# Shaping a minibinder against TonB

The surface this binder covers on TonB, the outer membrane transport energization protein from Odoribacteraceae, combines strands with a neighbouring loop. It offers greasy and aromatic side chains, along with several lysines. The starting design is a helical minibinder of 73 residues.

Target sequence: MSLFFLITLIFTFDQVHAIQKDKNIYSQEPYLYLNVDKLPRFKYKNMNVTDYLYSKMEWPNDLDGQFSMIVSFVVTKDGRVDNVKVEKSECDECNKEVIRVLMQMPGWKAGKVDNKNVDVKLYLPISFRLFDSSILPQ

Starting binder: MSDKELYNKVAESVEKRDNPEVKEAFWKVLEKAGDMEEFEGVETPDELYEKIFKTEEFKELKKVYEKYLKSLQ

Here is the predicted structure of the unmutated complex.
């Protein structure tokens, strides 16, 4: 039976105490990556984050070699990616595309503190190794 | 201060933009972690911490951060 929909509303209003001064949704500072009880995890079709990025990115033309970036973003308590920022990049041409793809990632599981889902800020190193795909059989 | 507490305080310091040398040392730890296949099989946060804390990059981060803290006294 449906006691749980009232509990969901109470969960939203349990954040009112932390929001009392601001009256908006959630705006506690996110927890830092390693300062939680359970880490956020990406779970989508046996893919890791790098596999997902390669599957969805539209790379700049004639880009060849290895490039690295450091990005930060928040995995929200409802499993969305938010507030993507490129902190360091060897490929400025890649920045917009990386942001676009990260913002669209499905399948993040929220981190936890005291068995409650929380917003968690991550710093994520990303390496791209681009290969000349013209040699692949078609 | 434990290595875990130090790591978390460094991340807070980077967020506040307190010290560029600390930030650069933190980036090197993250870049090392991103390159390492030897993190294969890590399943828990504590295992990940243990591998990161053994890196030369983390040892350097610790030195840089402790020097920064002394500069504030």
């Amino acid at each position: 039976m449906s006691l749980f929909f009232l509990i969901t509303l109470i969960f939203t209003f349990d954040q009112v105490h932390a929001i009392q001064k601001d009256k908006n949704i959630y705006s506690q500072e996110p927890y830092l990556y390693l300062n939680v009880d359970k880490l956020p995890r990406f779970k989508y079709k046996n893919m890791n984050v790098t596999d997902y990025l390669y599957s969805k990115m539209e790379w700049p033309n004639d880009l060849d070699g290895q490039f690295s970036m450091i990005v930060s973003f928040v995995v929200t308590k409802d499993g969305r990616v938010d507030n993507v920022k490129v902190e360091k990049s060897e490929c400025d041409e890649c920045n917009k595309e990386v942001i676009r793809v990260l913002m669209q990632m499905p399948g993040w599981k929220a981190g936890k503190v005291d068995n409650k889902n929380v917003d968690v800020k991550l710093y994520l190193p990303i390496s791209f190794r681009l290969f000349d795909s013209s040699i692949l059989p078609q | 201060m434990s290595d875990k507490e130090l790591y978390n305080k460094v991340a807070e310091s980077v967020e506040k933009r307190d010290n560029p040398e600390v930030k650069e040392a933190f980036w090197k730890v993250l870049e090392k972690a991103g390159d390492m296949e030897e993190f294969e099989g890590v399943e828990t946060p504590d295992e990940l911490y243990e591998k990161i804390f053994k890196t030369e990059e983390f040892k350097e981060l610790k030195k840089v951060y402790e020097k920064y803290l002394k500069s504030l006294q």

Every structure and binding effect described here is a computed prediction, not a measurement. Each mutant is built on, and compared with, the best design so far, called the parent sequence.

1. Binder Glu12 rests on the target's Leu32, and binder Leu30 on its Ile70 and Tyr123. Is the mutant with Glu12His and Leu30Glu predicted to bind worse than the parent sequence? No, about the same, and the parent stays. His12 finds no steady partner, while Glu30 leaves Ile70, keeps Tyr123 and hydrogen bonds to target Tyr33. The binder shifts and picks up hydrogen bonds through Tyr7 and Asn8, which may offset the lost packing.

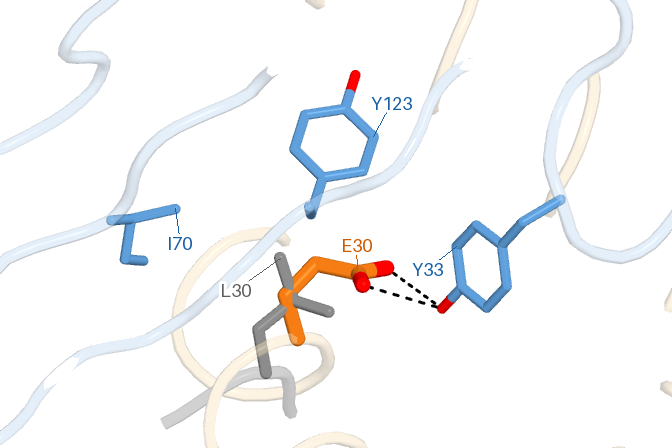
Leu30Glu beside target Tyr33, Ile70 and Tyr123, with the old side chain gray, the new one orange and the target's residues blue. In every panel, a dashed line is a polar contact in that particular model; the text goes by what most predictions agree on, which may be fewer bonds.

2. Binder Glu15 forms a salt bridge with target Lys121 and a hydrogen bond with target Tyr123. Does Glu15Leu strengthen or weaken the modelled complex? It does neither, so it is dropped. Leucine loses both polar links but still lies against Lys121 in a shifted pose. Contact with the lysine's hydrocarbon stem may make up the difference.

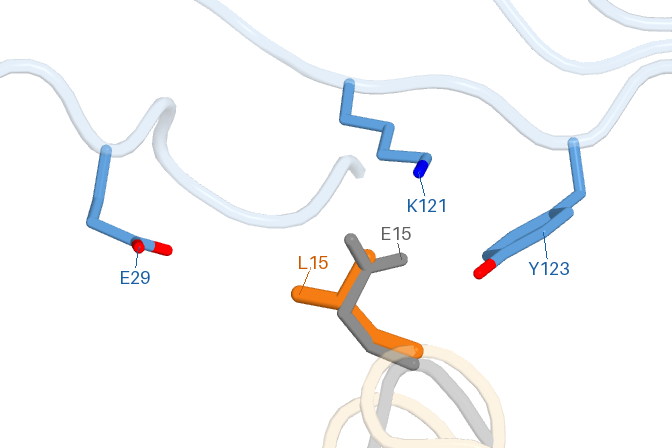
Glu15Leu with target Glu29, Lys121 and Tyr123.

3. Binder Tyr7 leans on target Leu34, and binder Phe26 on target Tyr123. In which direction do Tyr7Phe and Phe26Tyr push predicted binding? Nowhere, and the parent stands. Phe7 has no lasting contact, Tyr26 retains Tyr123, and the repositioned binder gains a salt bridge from its Glu43 to target Arg41. Both positions stay aromatic, which may be why the pair is tolerated.

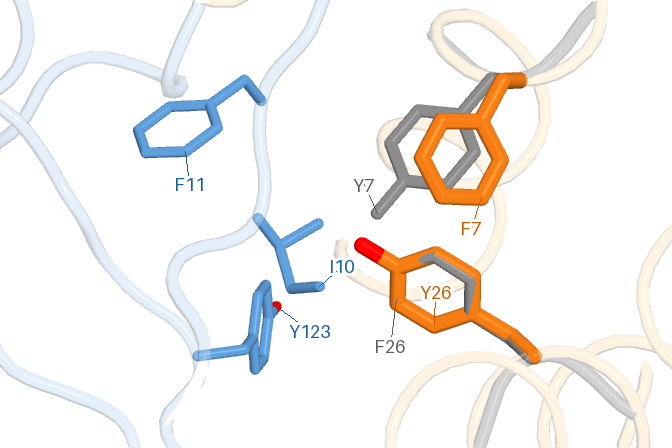
Tyr7Phe and Phe26Tyr with target Ile10, Phe11 and Tyr123, the old binder laid onto the new pose.

4. Ala11, on the binder's first helix, only grazes target Leu32. Does Ala11Val make for a poorer binder in the prediction? No, a better one, and this mutant becomes the parent sequence. The binder adjusts and valine settles against Leu32. Its two extra methyl groups probably fill space that alanine leaves empty beside this greasy side chain.

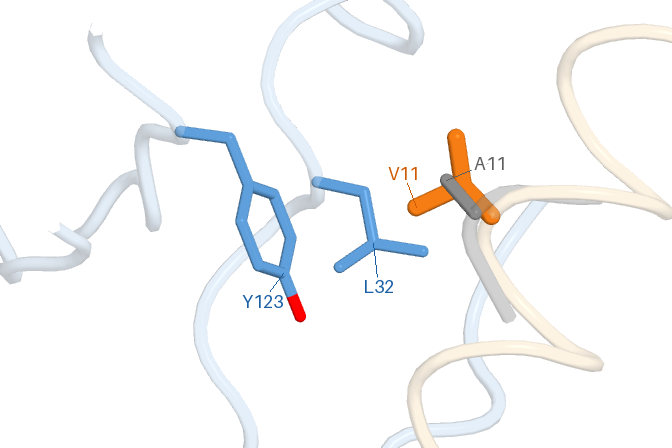
Ala11Val with target Leu32 and Tyr123.

5. Binder Gly34 hardly reaches target Pro125, and binder Glu40 just brushes target Asn48. Is the computed complex stronger or weaker with Gly34Glu and Glu40Tyr? Neither, so both are left behind. Glu34 lies along target Pro125, Ile126 and Ser127, hydrogen bonding to the serine. Tyr40 meets target Val49 and Leu124 and hydrogen bonds to the backbone of Pro125. The pose moves, and the added contacts do not explain the unchanged outcome.

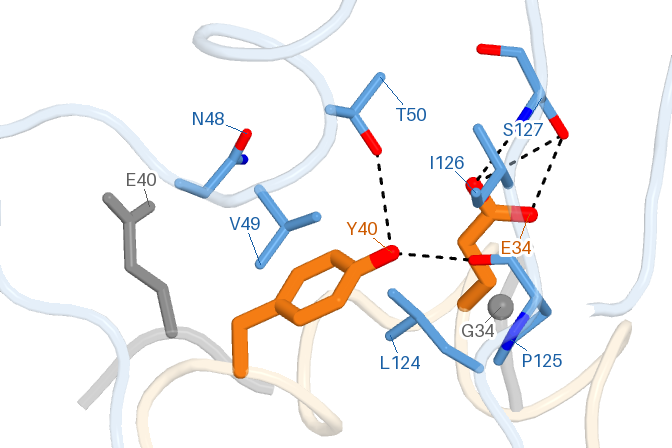
Gly34Glu and Glu40Tyr with target Asn48, Val49, Thr50 and Leu124 through Ser127.

6. Binder Trp27 spreads across target Ile70, Glu87, Lys88 and Tyr123, while binder Gly34 sits at the edge of target Pro125. Which way do Trp27Val and Gly34Val move predicted binding? Downward, and the parent is kept. Val34 gains contact with Pro125, but Val27 holds only Ile70, and binder Glu31 slips off that residue as the pose shifts. Losing the broad indole ring is the likely cost, although neither replacement is tested alone.

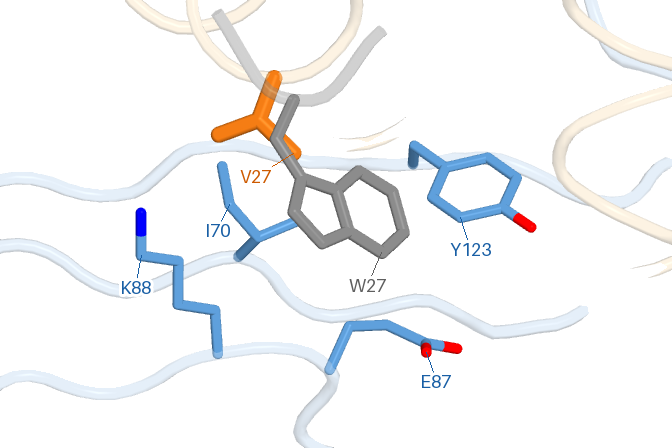
Trp27Val with target Ile70, Glu87, Lys88 and Tyr123.

7. Binder Phe26 and Leu30 both touch target Tyr123, and Leu30 also touches target Ile70. Is binding expected to suffer with Phe26Asn and Leu30Ile? No, it is about level, and the parent stays. Asn26 loses steady contact, whereas Ile30 keeps both partners and adds target Pro125. In the altered pose binder Val11 also reaches target Leu34, so gains and losses may cancel.

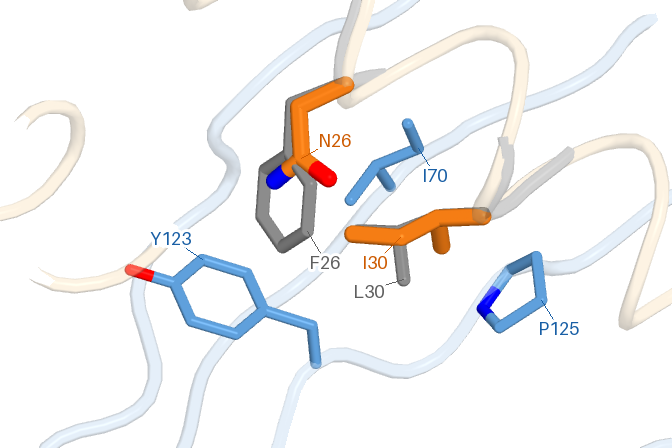
Leu30Ile and Phe26Asn with target Ile70, Tyr123 and Pro125, the old binder laid onto the new pose.

8. Binder Leu30 still sits against target Ile70 and Tyr123. Does Leu30Val alone tighten or loosen the modelled complex? It does neither and is not adopted. With a shift of the binder, valine touches both residues and also target Pro125. A smaller branched side chain seems to serve this nonpolar patch about as well as leucine.

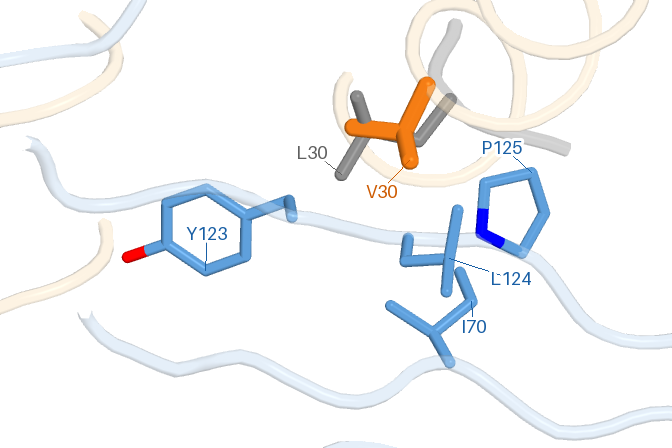
Leu30Val with target Ile70, Tyr123, Leu124 and Pro125.

9. Binder Glu12 now only skims target Leu32, while binder Glu15 touches Leu32 and keeps its polar links to target Lys121 and Tyr123. Where do Glu12Pro and Glu15Ile send predicted binding? Down, so the parent remains. The pose shifts, Pro12 has no stable partner, and Ile15 merely brushes target Leu9 and Tyr123. Since leucine is tolerated at 15, the lost salt bridge is probably not the whole cause. Proline lacks a backbone amide hydrogen and may disturb the first helix.

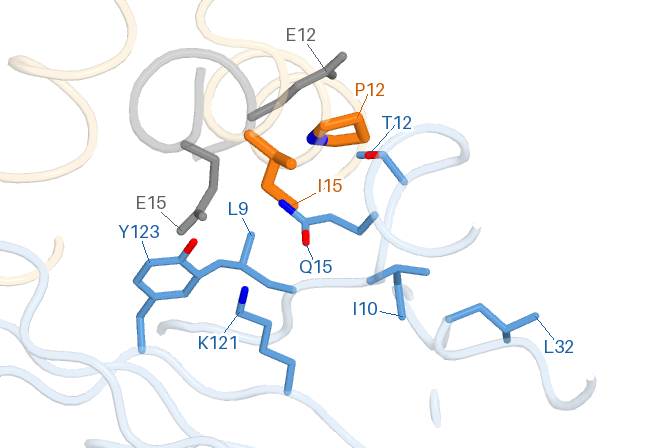
Glu15Ile and Glu12Pro with target Leu9, Ile10, Thr12, Gln15, Leu32, Lys121 and Tyr123.

10. Binder Tyr7 lies on target Leu34, and binder Val11 on target Leu32. Is a mutant carrying Tyr7Met and Val11Tyr a worse binder in the model? No, it is comparable, and the parent stands. Met7 scarcely meets Leu34, but in the shifted pose Tyr11 spans target Leu32, Leu34 and Tyr123. Position 11 apparently has room for a ring, whose reach may compensate for the loss at 7.

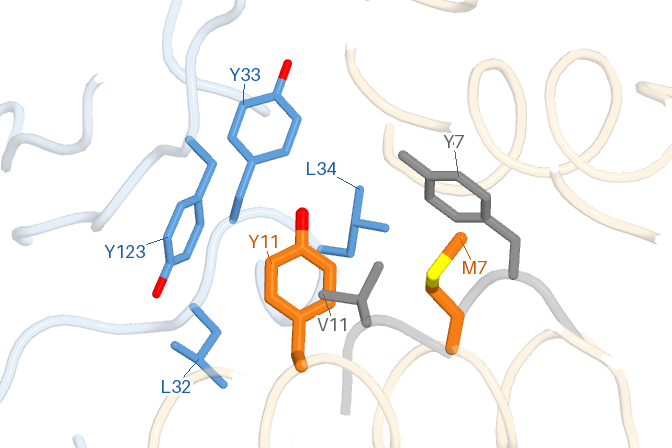
Val11Tyr and Tyr7Met with target Leu32, Tyr33, Leu34 and Tyr123.

11. Binder Val14 makes only glancing contact with target Tyr123. Does Val14Gly strengthen or weaken the predicted complex? It weakens it, and valine stays. Glycine has no steady contact with the target. So small a loss hardly explains the result, but glycine's flexibility may destabilize the helix, and removing the side chain may leave a gap.

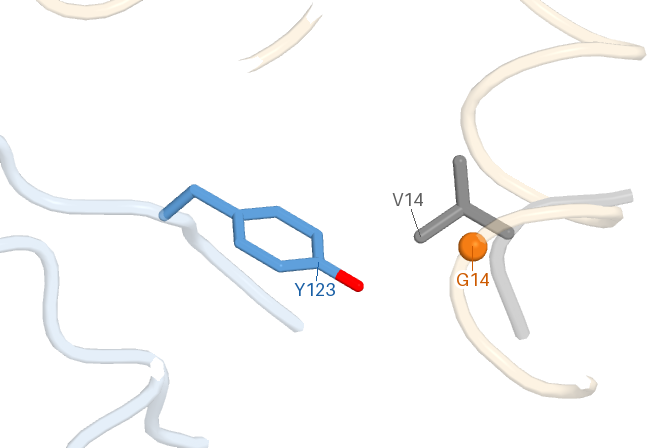
Val14Gly with target Tyr123.

12. Binder Glu12 grazes target Leu32, and Pro45, on the binder's third helix, nestles among target Leu34, Val36 and Leu39. In which direction do Glu12Lys and Pro45Lys push computed binding? Downward, so neither is kept. The binder moves, Lys12 still only skims Leu32, and Lys45 just brushes target Leu34, Val36 and Asp37. A long, charged side chain is plausibly a poor substitute for proline's compact ring in this greasy spot, though Lys12 may contribute.

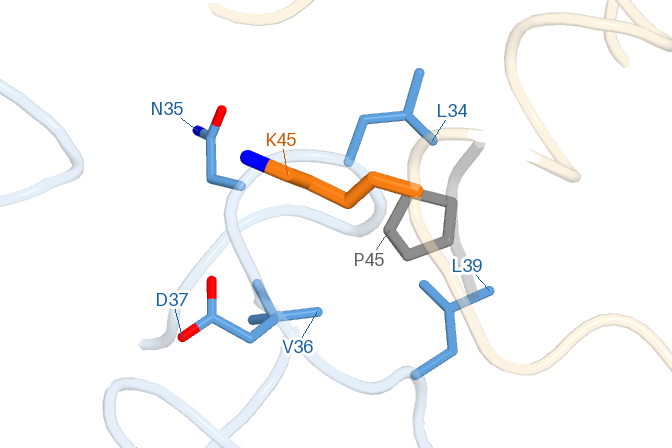
Pro45Lys with target Leu34, Asn35, Val36, Asp37 and Leu39.

13. Binder Asn8 lightly touches target Leu34 and Asn35, and binder Leu30 rests on target Ile70 and Tyr123. Do Asn8Lys and Leu30Val leave the binder worse off in the prediction? No, it binds far better and becomes the parent sequence. Lys8 lies against Leu34, presumably through its hydrocarbon stem. Val30 adds target Pro125, and binder Val11 extends to target Tyr33 and Leu34. Leu30Val alone makes no real difference on the same parent, so the gain points to Lys8, by itself or in concert with Val30.

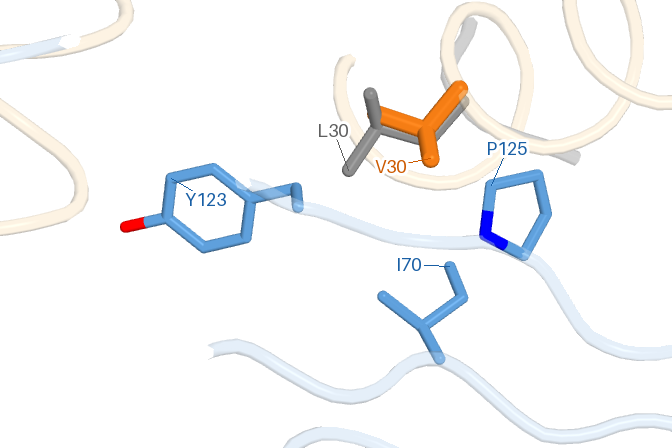
Leu30Val with target Ile70, Tyr123 and Pro125.

14. Binder Val11 now covers target Leu32, Tyr33 and Leu34, while binder Glu15 contacts target Leu32, Lys121 and Tyr123. Do Val11Glu and Glu15Arg reinforce or weaken the modelled complex? They weaken it greatly, and the parent is retained. Glu11 touches Leu32 and Tyr123 but gives up Tyr33 and Leu34, and binder Lys8 also leaves Leu34. Arg15 trades its links to Lys121 and Tyr123 for a salt bridge with target Glu29. A carboxylate on a greasy patch and a positive charge near Lys121 could both be costly.

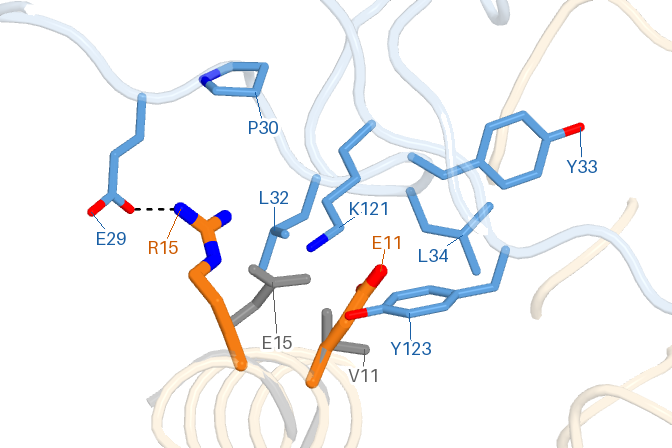
Glu15Arg and Val11Glu with target Glu29, Pro30, Leu32, Tyr33, Leu34, Lys121 and Tyr123.

15. Neither Arg17, in a binder loop, nor Phe53, on the third helix, has a steady contact with the target. Which way do Arg17Lys and Phe53Ser take predicted binding? Upward, making this the new parent sequence. Lys17 sits near the like charge of target Lys85, and Ser53 has no lasting partner. Binder Phe26 gains target Tyr33, but binder Glu43 loses its salt bridge to target Arg41 and binder Tyr49 comes off target Leu34. These contacts do not account for the improvement, and neither replacement can be singled out.

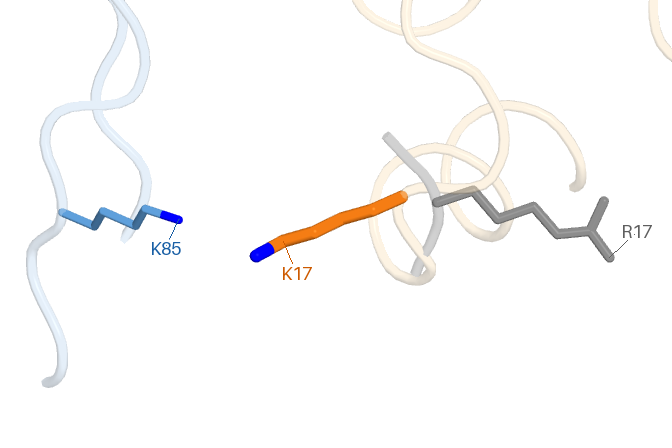
Arg17Lys with target Lys85.

16. Glu56, on the binder's fourth helix, has no regular partner on the target. Is Glu56Pro predicted to bind worse than the parent sequence? No, much the same, and the parent stays. Proline makes no steady contact either, so it is probably tolerated because it lies outside the interface.

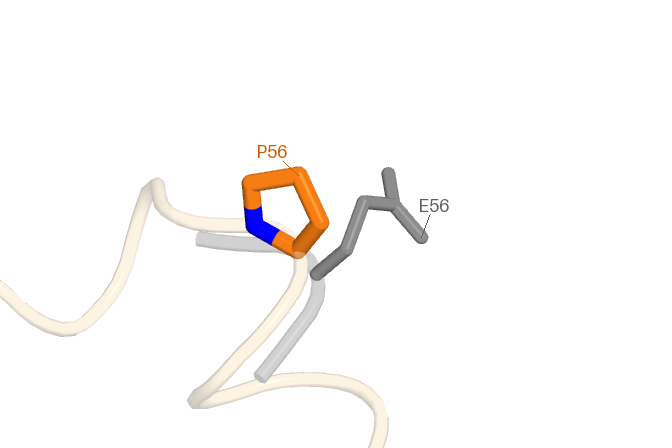
Glu56Pro, with no target residue close enough to be drawn.

The best design is mutant 15, which carries Asn8Lys, Ala11Val, Arg17Lys, Leu30Val and Phe53Ser. It is predicted to bind far better than the starting design, and its interface is modelled with confidence.

Final binder: MSDKELYKKVVESVEKKDNPEVKEAFWKVVEKAGDMEEFEGVETPDELYEKISKTEEFKELKKVYEKYLKSLQ

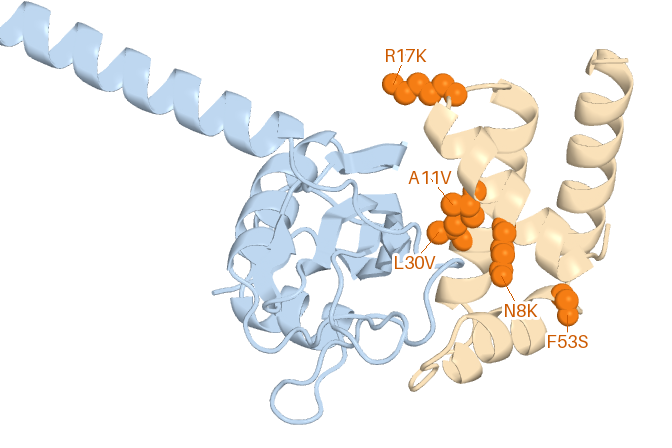
The whole final complex, with the target pale blue, the binder pale orange and the side chains that differ from the start as orange spheres.

What does this target want from a binder? The predictions favor close nonpolar cover of its loop from Leu32 to Leu39. Valine at binder position 11 has the most direct support, joined by the stem of Lys8 and the compact ring of Pro45. On the target's strands, they favor a broad aromatic at binder position 27 and, alongside Lys8, valine at 30 against Ile70, Tyr123 and Pro125. Binder Glu15, Glu24 and Glu31 pair with the target's Lys121 and Lys88, though leucine also serves at 15. Lys17 and Ser53 are favored as a pair, for reasons that remain unclear.

The predictions argue against glycine at binder position 14. Less firmly, because these replacements come in pairs, they argue against proline at 12, a small side chain at 27, charge at 11 or 45, and a positive charge at 15. Extra contacts from binder positions 34 and 40 together bring no predicted gain.